# Mutations in a nanobody modelled against a Parcubacteria polymerase beta nucleotidyltransferase domain protein

## Target site and starting nanobody

The most distinctive feature of this site is a phenylalanine exposed on a helix that is otherwise rich in arginine. A binder here must cover a greasy aromatic ring while satisfying several positive charges around it. The target is a polymerase beta nucleotidyltransferase domain-containing protein from the Parcubacteria group, and the chain shown may be one domain of it.

Target sequence: MKNDFQKLLDKFRRLSLPVRQYAIYGSGPLAARGIREAKDLDVIVTDNLYQKLKEEYPRDSKKERIKIGEIEIYPSWAWEPKINGLEGVIKRAEVINGLRFIRLDDLLECKRKMGRPKDFEDIRLIRDYLQNQNLGKLRKISY

Starting nanobody sequence: EVQLVESGGGLVQAGGSLRLSCVASGIITDDNILAWYRQPPGNERDWVATIYGDRLYYADSVKGRFTVSRDNAKNTLYLQMNSLEPEDTATYYCWDVDRGIWGQGTLVTVSS

Residues are numbered sequentially along each chain, not by an antibody scheme. Structures and outcomes alike are computed: nothing is measured in a laboratory, and each effect is called from how a structure prediction model rates the interface.

The exposed ring is the target's Phe120. Around it lie Arg112, Pro117, Glu121, Ile123, Arg124 and Arg127, with Gly115 in a neighboring loop. In the starting nanobody, Ile33 of CDR1 and Thr50, Tyr52 and Tyr57 of CDR2 pack on Phe120. Asp31 of CDR1 and Asp98 of CDR3 form salt bridges with Arg112, and Val97 of CDR3 packs on Ile123. Framework residues Tyr37, Trp47 and Trp102 and CDR3 residue Trp95 complete the contact surface. This nanobody is the first parent sequence.

## Y57R

The Y57R mutation, in CDR2, gives a predicted loss, and the parent sequence is kept. In the parent, the Tyr57 side chain hydrogen-bonds to the backbone of the target's Gly115 and its ring packs on Pro117 and Phe120. With Arg57, the model finds no placement it can trust. A likely reason is that arginine gives up the aromatic ring and adds positive charge to an already positive surface.

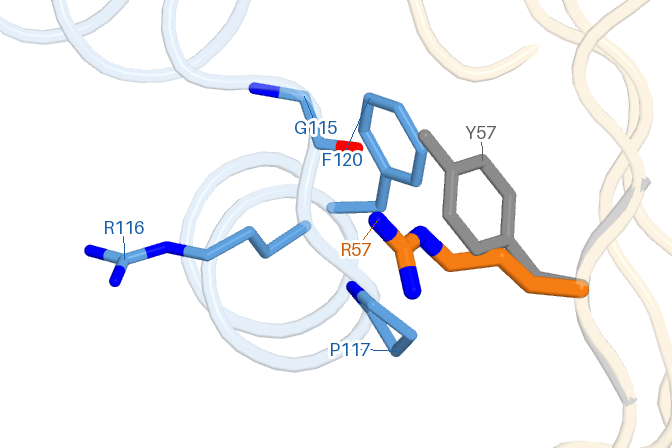
Y57R laid onto the parent pose, with the old side chain in gray, the new one in orange and the target's Gly115, Arg116, Pro117 and Phe120 in blue. Each close-up shows one of several predicted models, with close polar atoms joined by dashes; some don't hold up in repeat predictions, and the text doesn't count them.

## T50R

The T50R mutant, also altered in CDR2, is expected to be a much weaker binder than the parent sequence, which stands. Thr50 is a small residue resting against the target's Phe120. Arg50 leaves the complex without a reliable predicted arrangement. Placing a long, charged side chain against a greasy ring probably costs more than it returns.

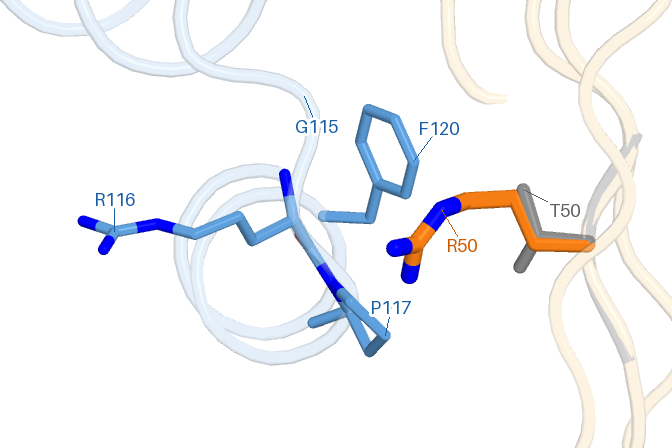
T50R laid onto the parent pose, near the target's Gly115, Arg116, Pro117 and Phe120.

## G100D

For G100D, in CDR3, predicted binding is reduced, and the parent sequence does not change. Gly100 only grazes the target's Arg127 and Gln131. The mutant's pose is too uncertain to read contacts from. An acidic residue near Arg127 might be expected to help, so the contacts do not explain this result.

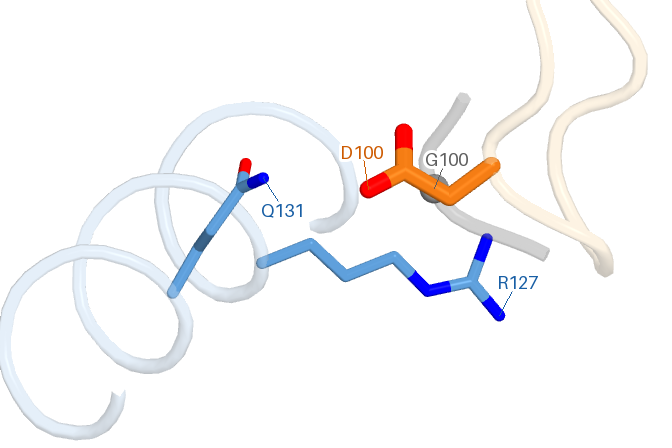
G100D in CDR3, with the target's Arg127 and Gln131.

## R99E

The neighboring CDR3 mutation, R99E, is computed to be unfavorable, so Arg99 is retained. In the parent, Arg99 makes only marginal contact with the target's Arg127, and Glu99 yields no dependable pose. Reversing the charge should, on paper, suit an arginine neighbor. The contacts leave the loss unexplained.

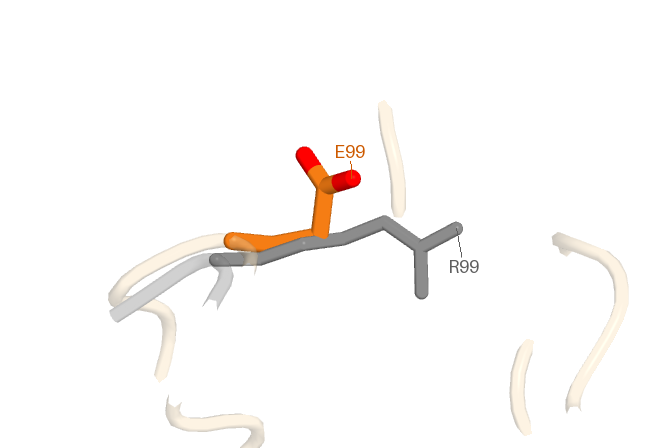
R99E in CDR3, where no target residue lies close enough to be drawn.

## D98Y

With D98Y, predicted affinity is far lower, and the parent sequence remains in place. Asp98, in CDR3, forms a salt bridge with the target's Arg112, while its backbone hydrogen-bonds to Arg127. Once tyrosine replaces it, the model no longer commits to a binding arrangement. The loss of a negative charge facing Arg112 is a plausible cause.

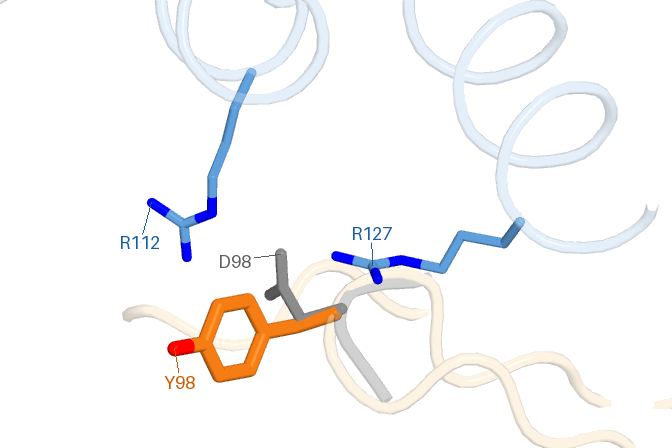
D98Y laid onto the parent pose, with the target's Arg112 and Arg127.

## N32E + T50F + V97L

The triple mutant N32E + T50F + V97L shows a predicted gain and becomes the new parent sequence, carrying all three mutations. In CDR1, Asn32 skims the target's Arg112, and Glu32 has no lasting contact. In CDR2, Phe50 covers both Pro117 and Phe120, where Thr50 reached only Phe120. In CDR3, Leu97 packs on Phe120 as well as Ile123, and its backbone keeps the hydrogen bond to Arg127 that Val97 made.

Elsewhere, the binder's Trp95 now also packs on Ile123, while Asp31 loses its salt bridge with Arg112. Larger greasy side chains at 50 and 97 plausibly help, but the three mutations are not separated here.

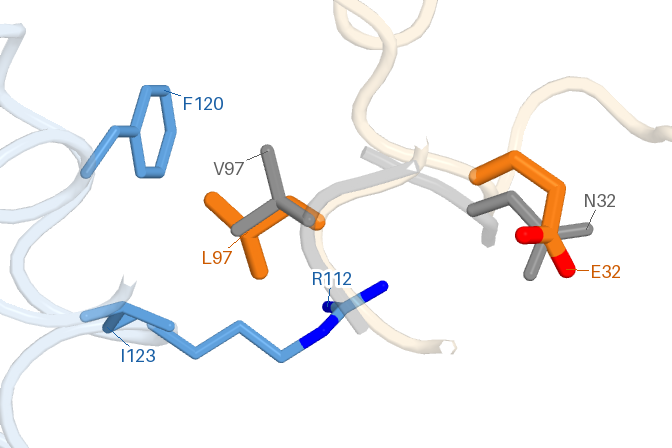
N32E and V97L from the triple mutant, with the target's Arg112, Phe120 and Ile123.

## Y52W

Y52W, in CDR2, is computed to be favorable, and Trp52 joins the parent sequence. In the preceding parent, Tyr52 hydrogen-bonds to the target's Arg112. Trp52 gives up that bond and packs on Phe120 instead. The larger aromatic surface seems to suit the exposed ring well enough to outweigh the lost hydrogen bond.

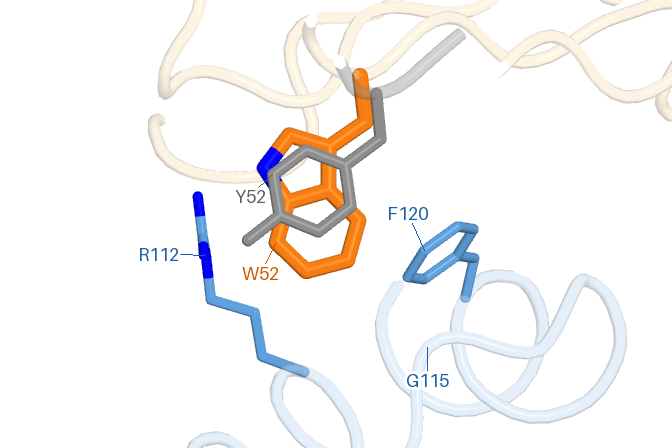
Y52W in CDR2, with the target's Arg112, Gly115 and Phe120.

## Y57S

The Y57S mutant is expected to be a far weaker binder, and Tyr57 stays in the parent sequence. This is the CDR2 tyrosine that hydrogen-bonds to the backbone of the target's Gly115 and packs on Pro117 and Phe120. With Ser57, no credible pose emerges. Serine keeps a hydroxyl group but has no ring, which suggests that the aromatic bulk matters here.

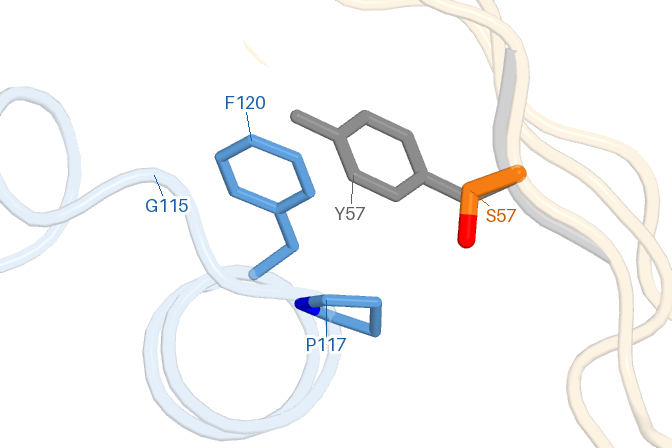
Y57S laid onto the parent pose, with the target's Gly115, Pro117 and Phe120.

## G100N

G100N, in CDR3, improves predicted binding, and Asn100 is carried forward in the parent sequence. Gly100 has little more than a glancing contact with the target's Arg127, whereas Asn100 packs on it. Elsewhere in the binder, Trp52 now packs on Arg112 too, while Tyr57 no longer packs on Phe120. A plausible reason for the gain is that asparagine supplies a polar side chain where glycine has none.

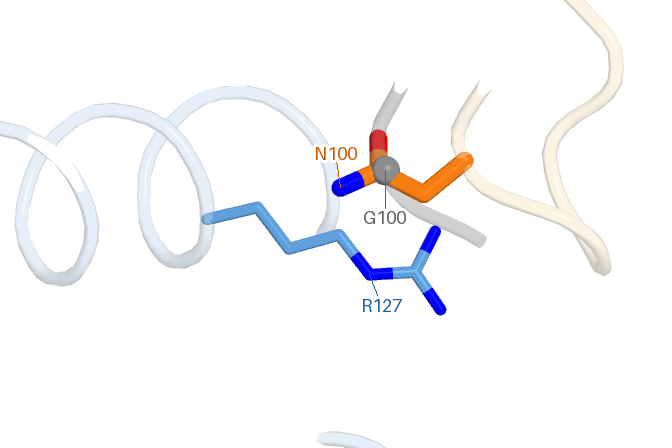
G100N in CDR3, with the target's Arg127.

## D31Y + W52E + N100K

For the triple mutant D31Y + W52E + N100K, predicted affinity is far lower, and none of the three mutations is kept. The parent's Asp31 makes a backbone hydrogen bond to the target's Arg112, Trp52 packs on Arg112 and Phe120, and Asn100 packs on Arg127.

In the mutant, the binder sits differently. Tyr31 packs on Arg127 and Gln131, with hydrogen bonds to Arg127 and Asp128, the former through its backbone. Glu52 forms a salt bridge with Arg112, and Lys100 forms one with Glu121 but lies near the like charge of Arg124. Giving up the aromatic cover from Trp52 may contribute, though the mutations cannot be judged separately.

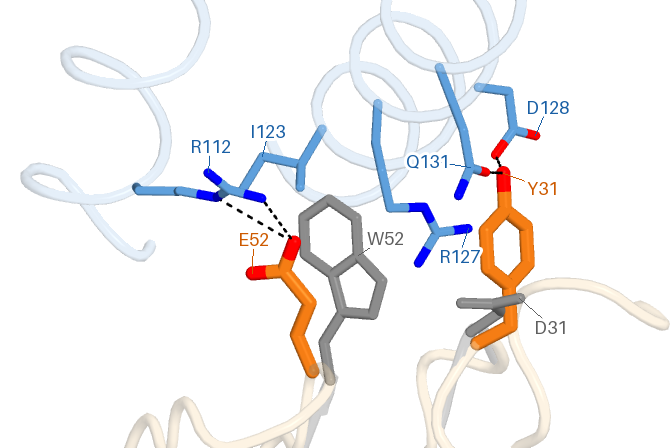
D31Y and W52E, with the old binder laid onto the new pose and the target's Arg112, Ile123, Arg127, Asp128 and Gln131 drawn.

## I33P + Y57H + N100I

I33P + Y57H + N100I is computed to be strongly unfavorable, and the parent sequence is unaltered. In that parent, Ile33 packs on the target's Arg112 and Phe120, Tyr57 packs on Pro117 and hydrogen-bonds to the Gly115 backbone, and Asn100 packs on Arg127. The mutant has no pose firm enough to show what replaces these contacts. All three contacting side chains change at once, so the loss cannot be assigned to any one.

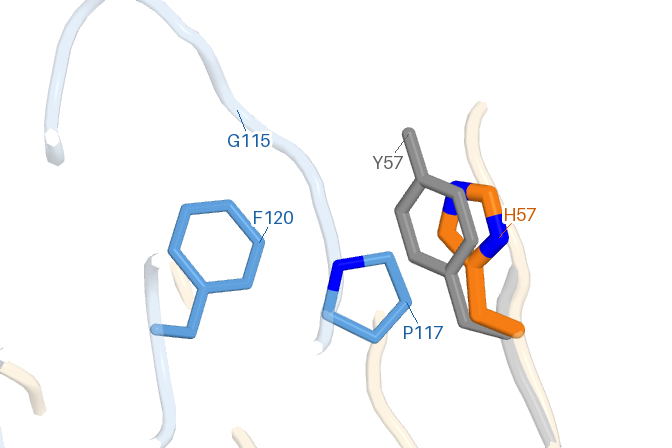
Y57H from the triple mutant laid onto the parent pose, with the target's Gly115, Pro117 and Phe120.

## I33M + W52Y + Y57E

The mutant I33M + W52Y + Y57E brings a large predicted loss, and the parent sequence holds. The mutations alter the CDR1 and CDR2 residues that cover the target's Arg112, Pro117 and Phe120, and the model cannot place the result with confidence. Glu57 lacks the ring of Tyr57, which may weaken the cover over Pro117, but the combination hides each separate effect.

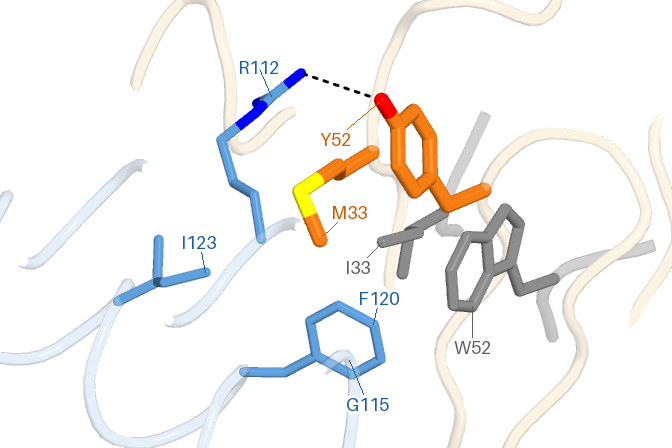
I33M and W52Y from the triple mutant, with the target's Arg112, Gly115, Phe120 and Ile123.

## D30N

D30N, in CDR1, leaves predicted binding essentially unchanged, and the parent sequence keeps Asp30. Neither Asp30 nor Asn30 has a stable contact with the target. That fits a position outside the working interface, where loss of a charge makes little difference.

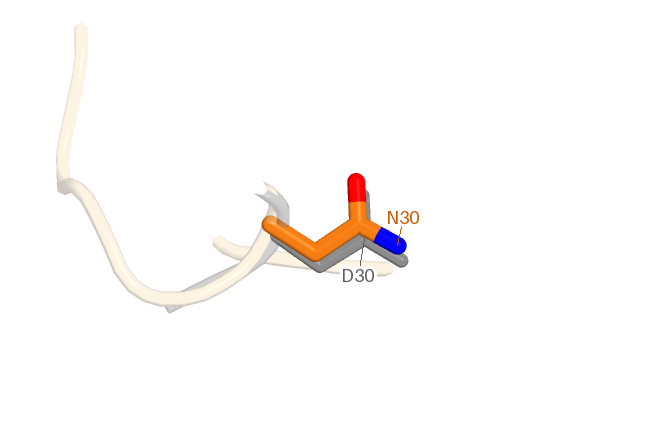
D30N in CDR1, where no target residue lies close enough to be drawn.

## D54S

The D54S mutant, changed in CDR2, is expected to be a far weaker binder, so Asp54 is retained. Like Asp30, Asp54 has no persistent contact with the target, and neither does Ser54. The contacts offer no explanation for so large an effect.

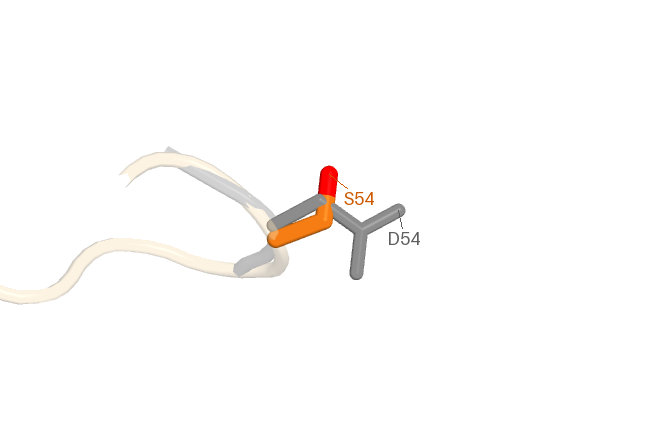
D54S in CDR2, with the old binder laid onto the new pose and no target residue close enough to be drawn.

## F50V

With F50V, predicted binding is greatly reduced, and Phe50 stays in the parent sequence. Phe50 packs on the target's Pro117 and Phe120, but Val50 reaches only Phe120. The pose shifts, and the binder's Trp52 loses its packing on Arg112. Valine is greasy but small and not aromatic, so it probably leaves part of this surface uncovered.

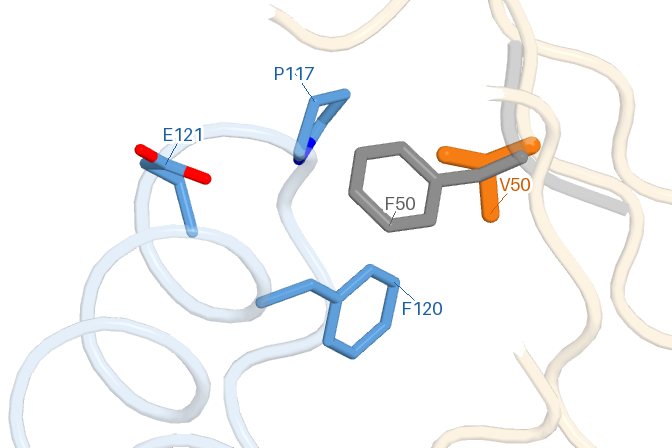
F50V in CDR2, with the target's Pro117, Phe120 and Glu121.

## I33Y

I33Y, in CDR1, is computed to be highly unfavorable, and the parent sequence retains Ile33. That isoleucine packs on the target's Arg112 and Phe120. For Tyr33, the model gives no trustworthy position. The site may have little room for a bulkier, more polar side chain.

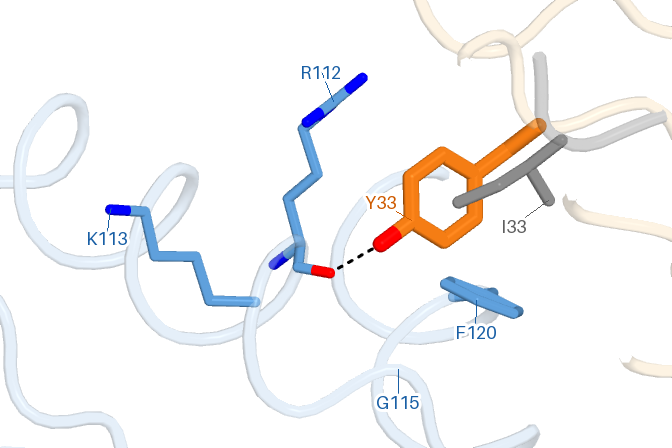
I33Y in CDR1, with the target's Arg112, Lys113, Gly115 and Phe120.

## D31P

The D31P mutant has a much lower predicted affinity, and Asp31 remains in the parent sequence. Asp31, in CDR1, contacts the target's Arg112 through a backbone hydrogen bond. Pro31 leaves the pose unresolved. Proline restricts the backbone, a likely handicap where the backbone itself makes the contact.

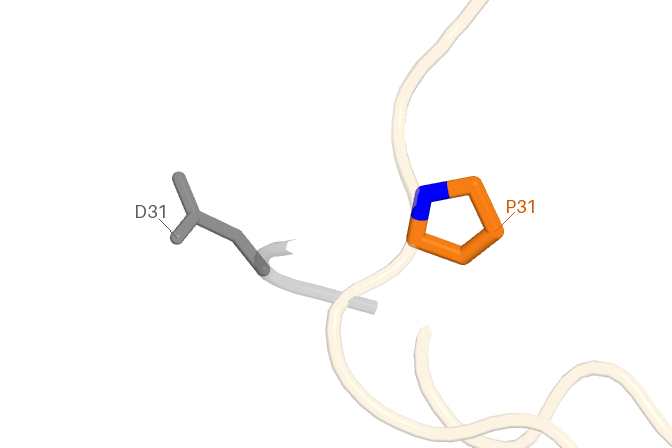
D31P laid onto the parent pose, where no target residue lies close enough to be drawn.

## F50I

F50I gives a large predicted loss, and the parent sequence again keeps Phe50. The phenylalanine packs on the target's Pro117 and Phe120, while Ile50 produces no pose worth interpreting. Isoleucine is greasy but lacks an aromatic ring, which may be what this spot needs.

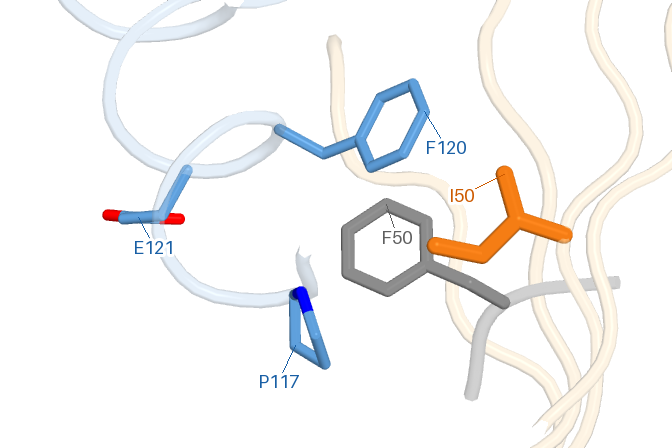
F50I in CDR2, with the target's Pro117, Phe120 and Glu121.

## Best predicted sequence

The best sequence overall carries N32E, T50F, Y52W, V97L and G100N. It is expected to be a far stronger binder than the starting nanobody, although the model is only moderately confident in its interface.

Best nanobody sequence: EVQLVESGGGLVQAGGSLRLSCVASGIITDDEILAWYRQPPGNERDWVAFIWGDRLYYADSVKGRFTVSRDNAKNTLYLQMNSLEPEDTATYYCWDLDRNIWGQGTLVTVSS

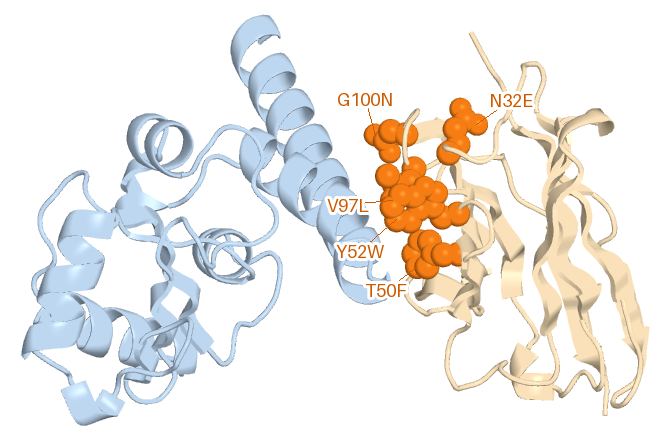
The whole complex, with the target in pale blue, the binder in pale orange and the side chains that differ from the start shown as orange spheres.

## What this target wants from a binder

The predictions favor a broad, greasy and largely aromatic cover over the target's Phe120 and Pro117, bordered by groups that suit its arginines. CDR2 carries much of this cover. Position 50 favors phenylalanine over valine or isoleucine, and arginine fares badly there in the starting nanobody. Position 52 favors tryptophan over tyrosine. Position 57 favors tyrosine, whose ring and hydrogen bond are not replaced by arginine or serine.

In CDR1, position 33 favors isoleucine over tyrosine; methionine and proline appear only in combinations. Position 31 favors aspartate over proline, while tyrosine there is not tested alone. In CDR3, Asp98 offers a negative charge to the target's Arg112 and is best kept. Asn100 is favored over glycine beside Arg127. Leucine at 97 looks useful against Phe120 and Ile123, but it arrives together with N32E and T50F, so its own share, like that of Glu32, is unknown.

The predictions advise against placing positive charge at 50 or 57, shrinking the aromatic side chains of CDR2, or putting proline at 31. Charge matching alone is not a dependable guide, since G100D and R99E both lose predicted binding near Arg127. Nor is lack of contact proof that a residue is free to change: D30N is neutral, yet D54S is costly for reasons the contacts do not reveal.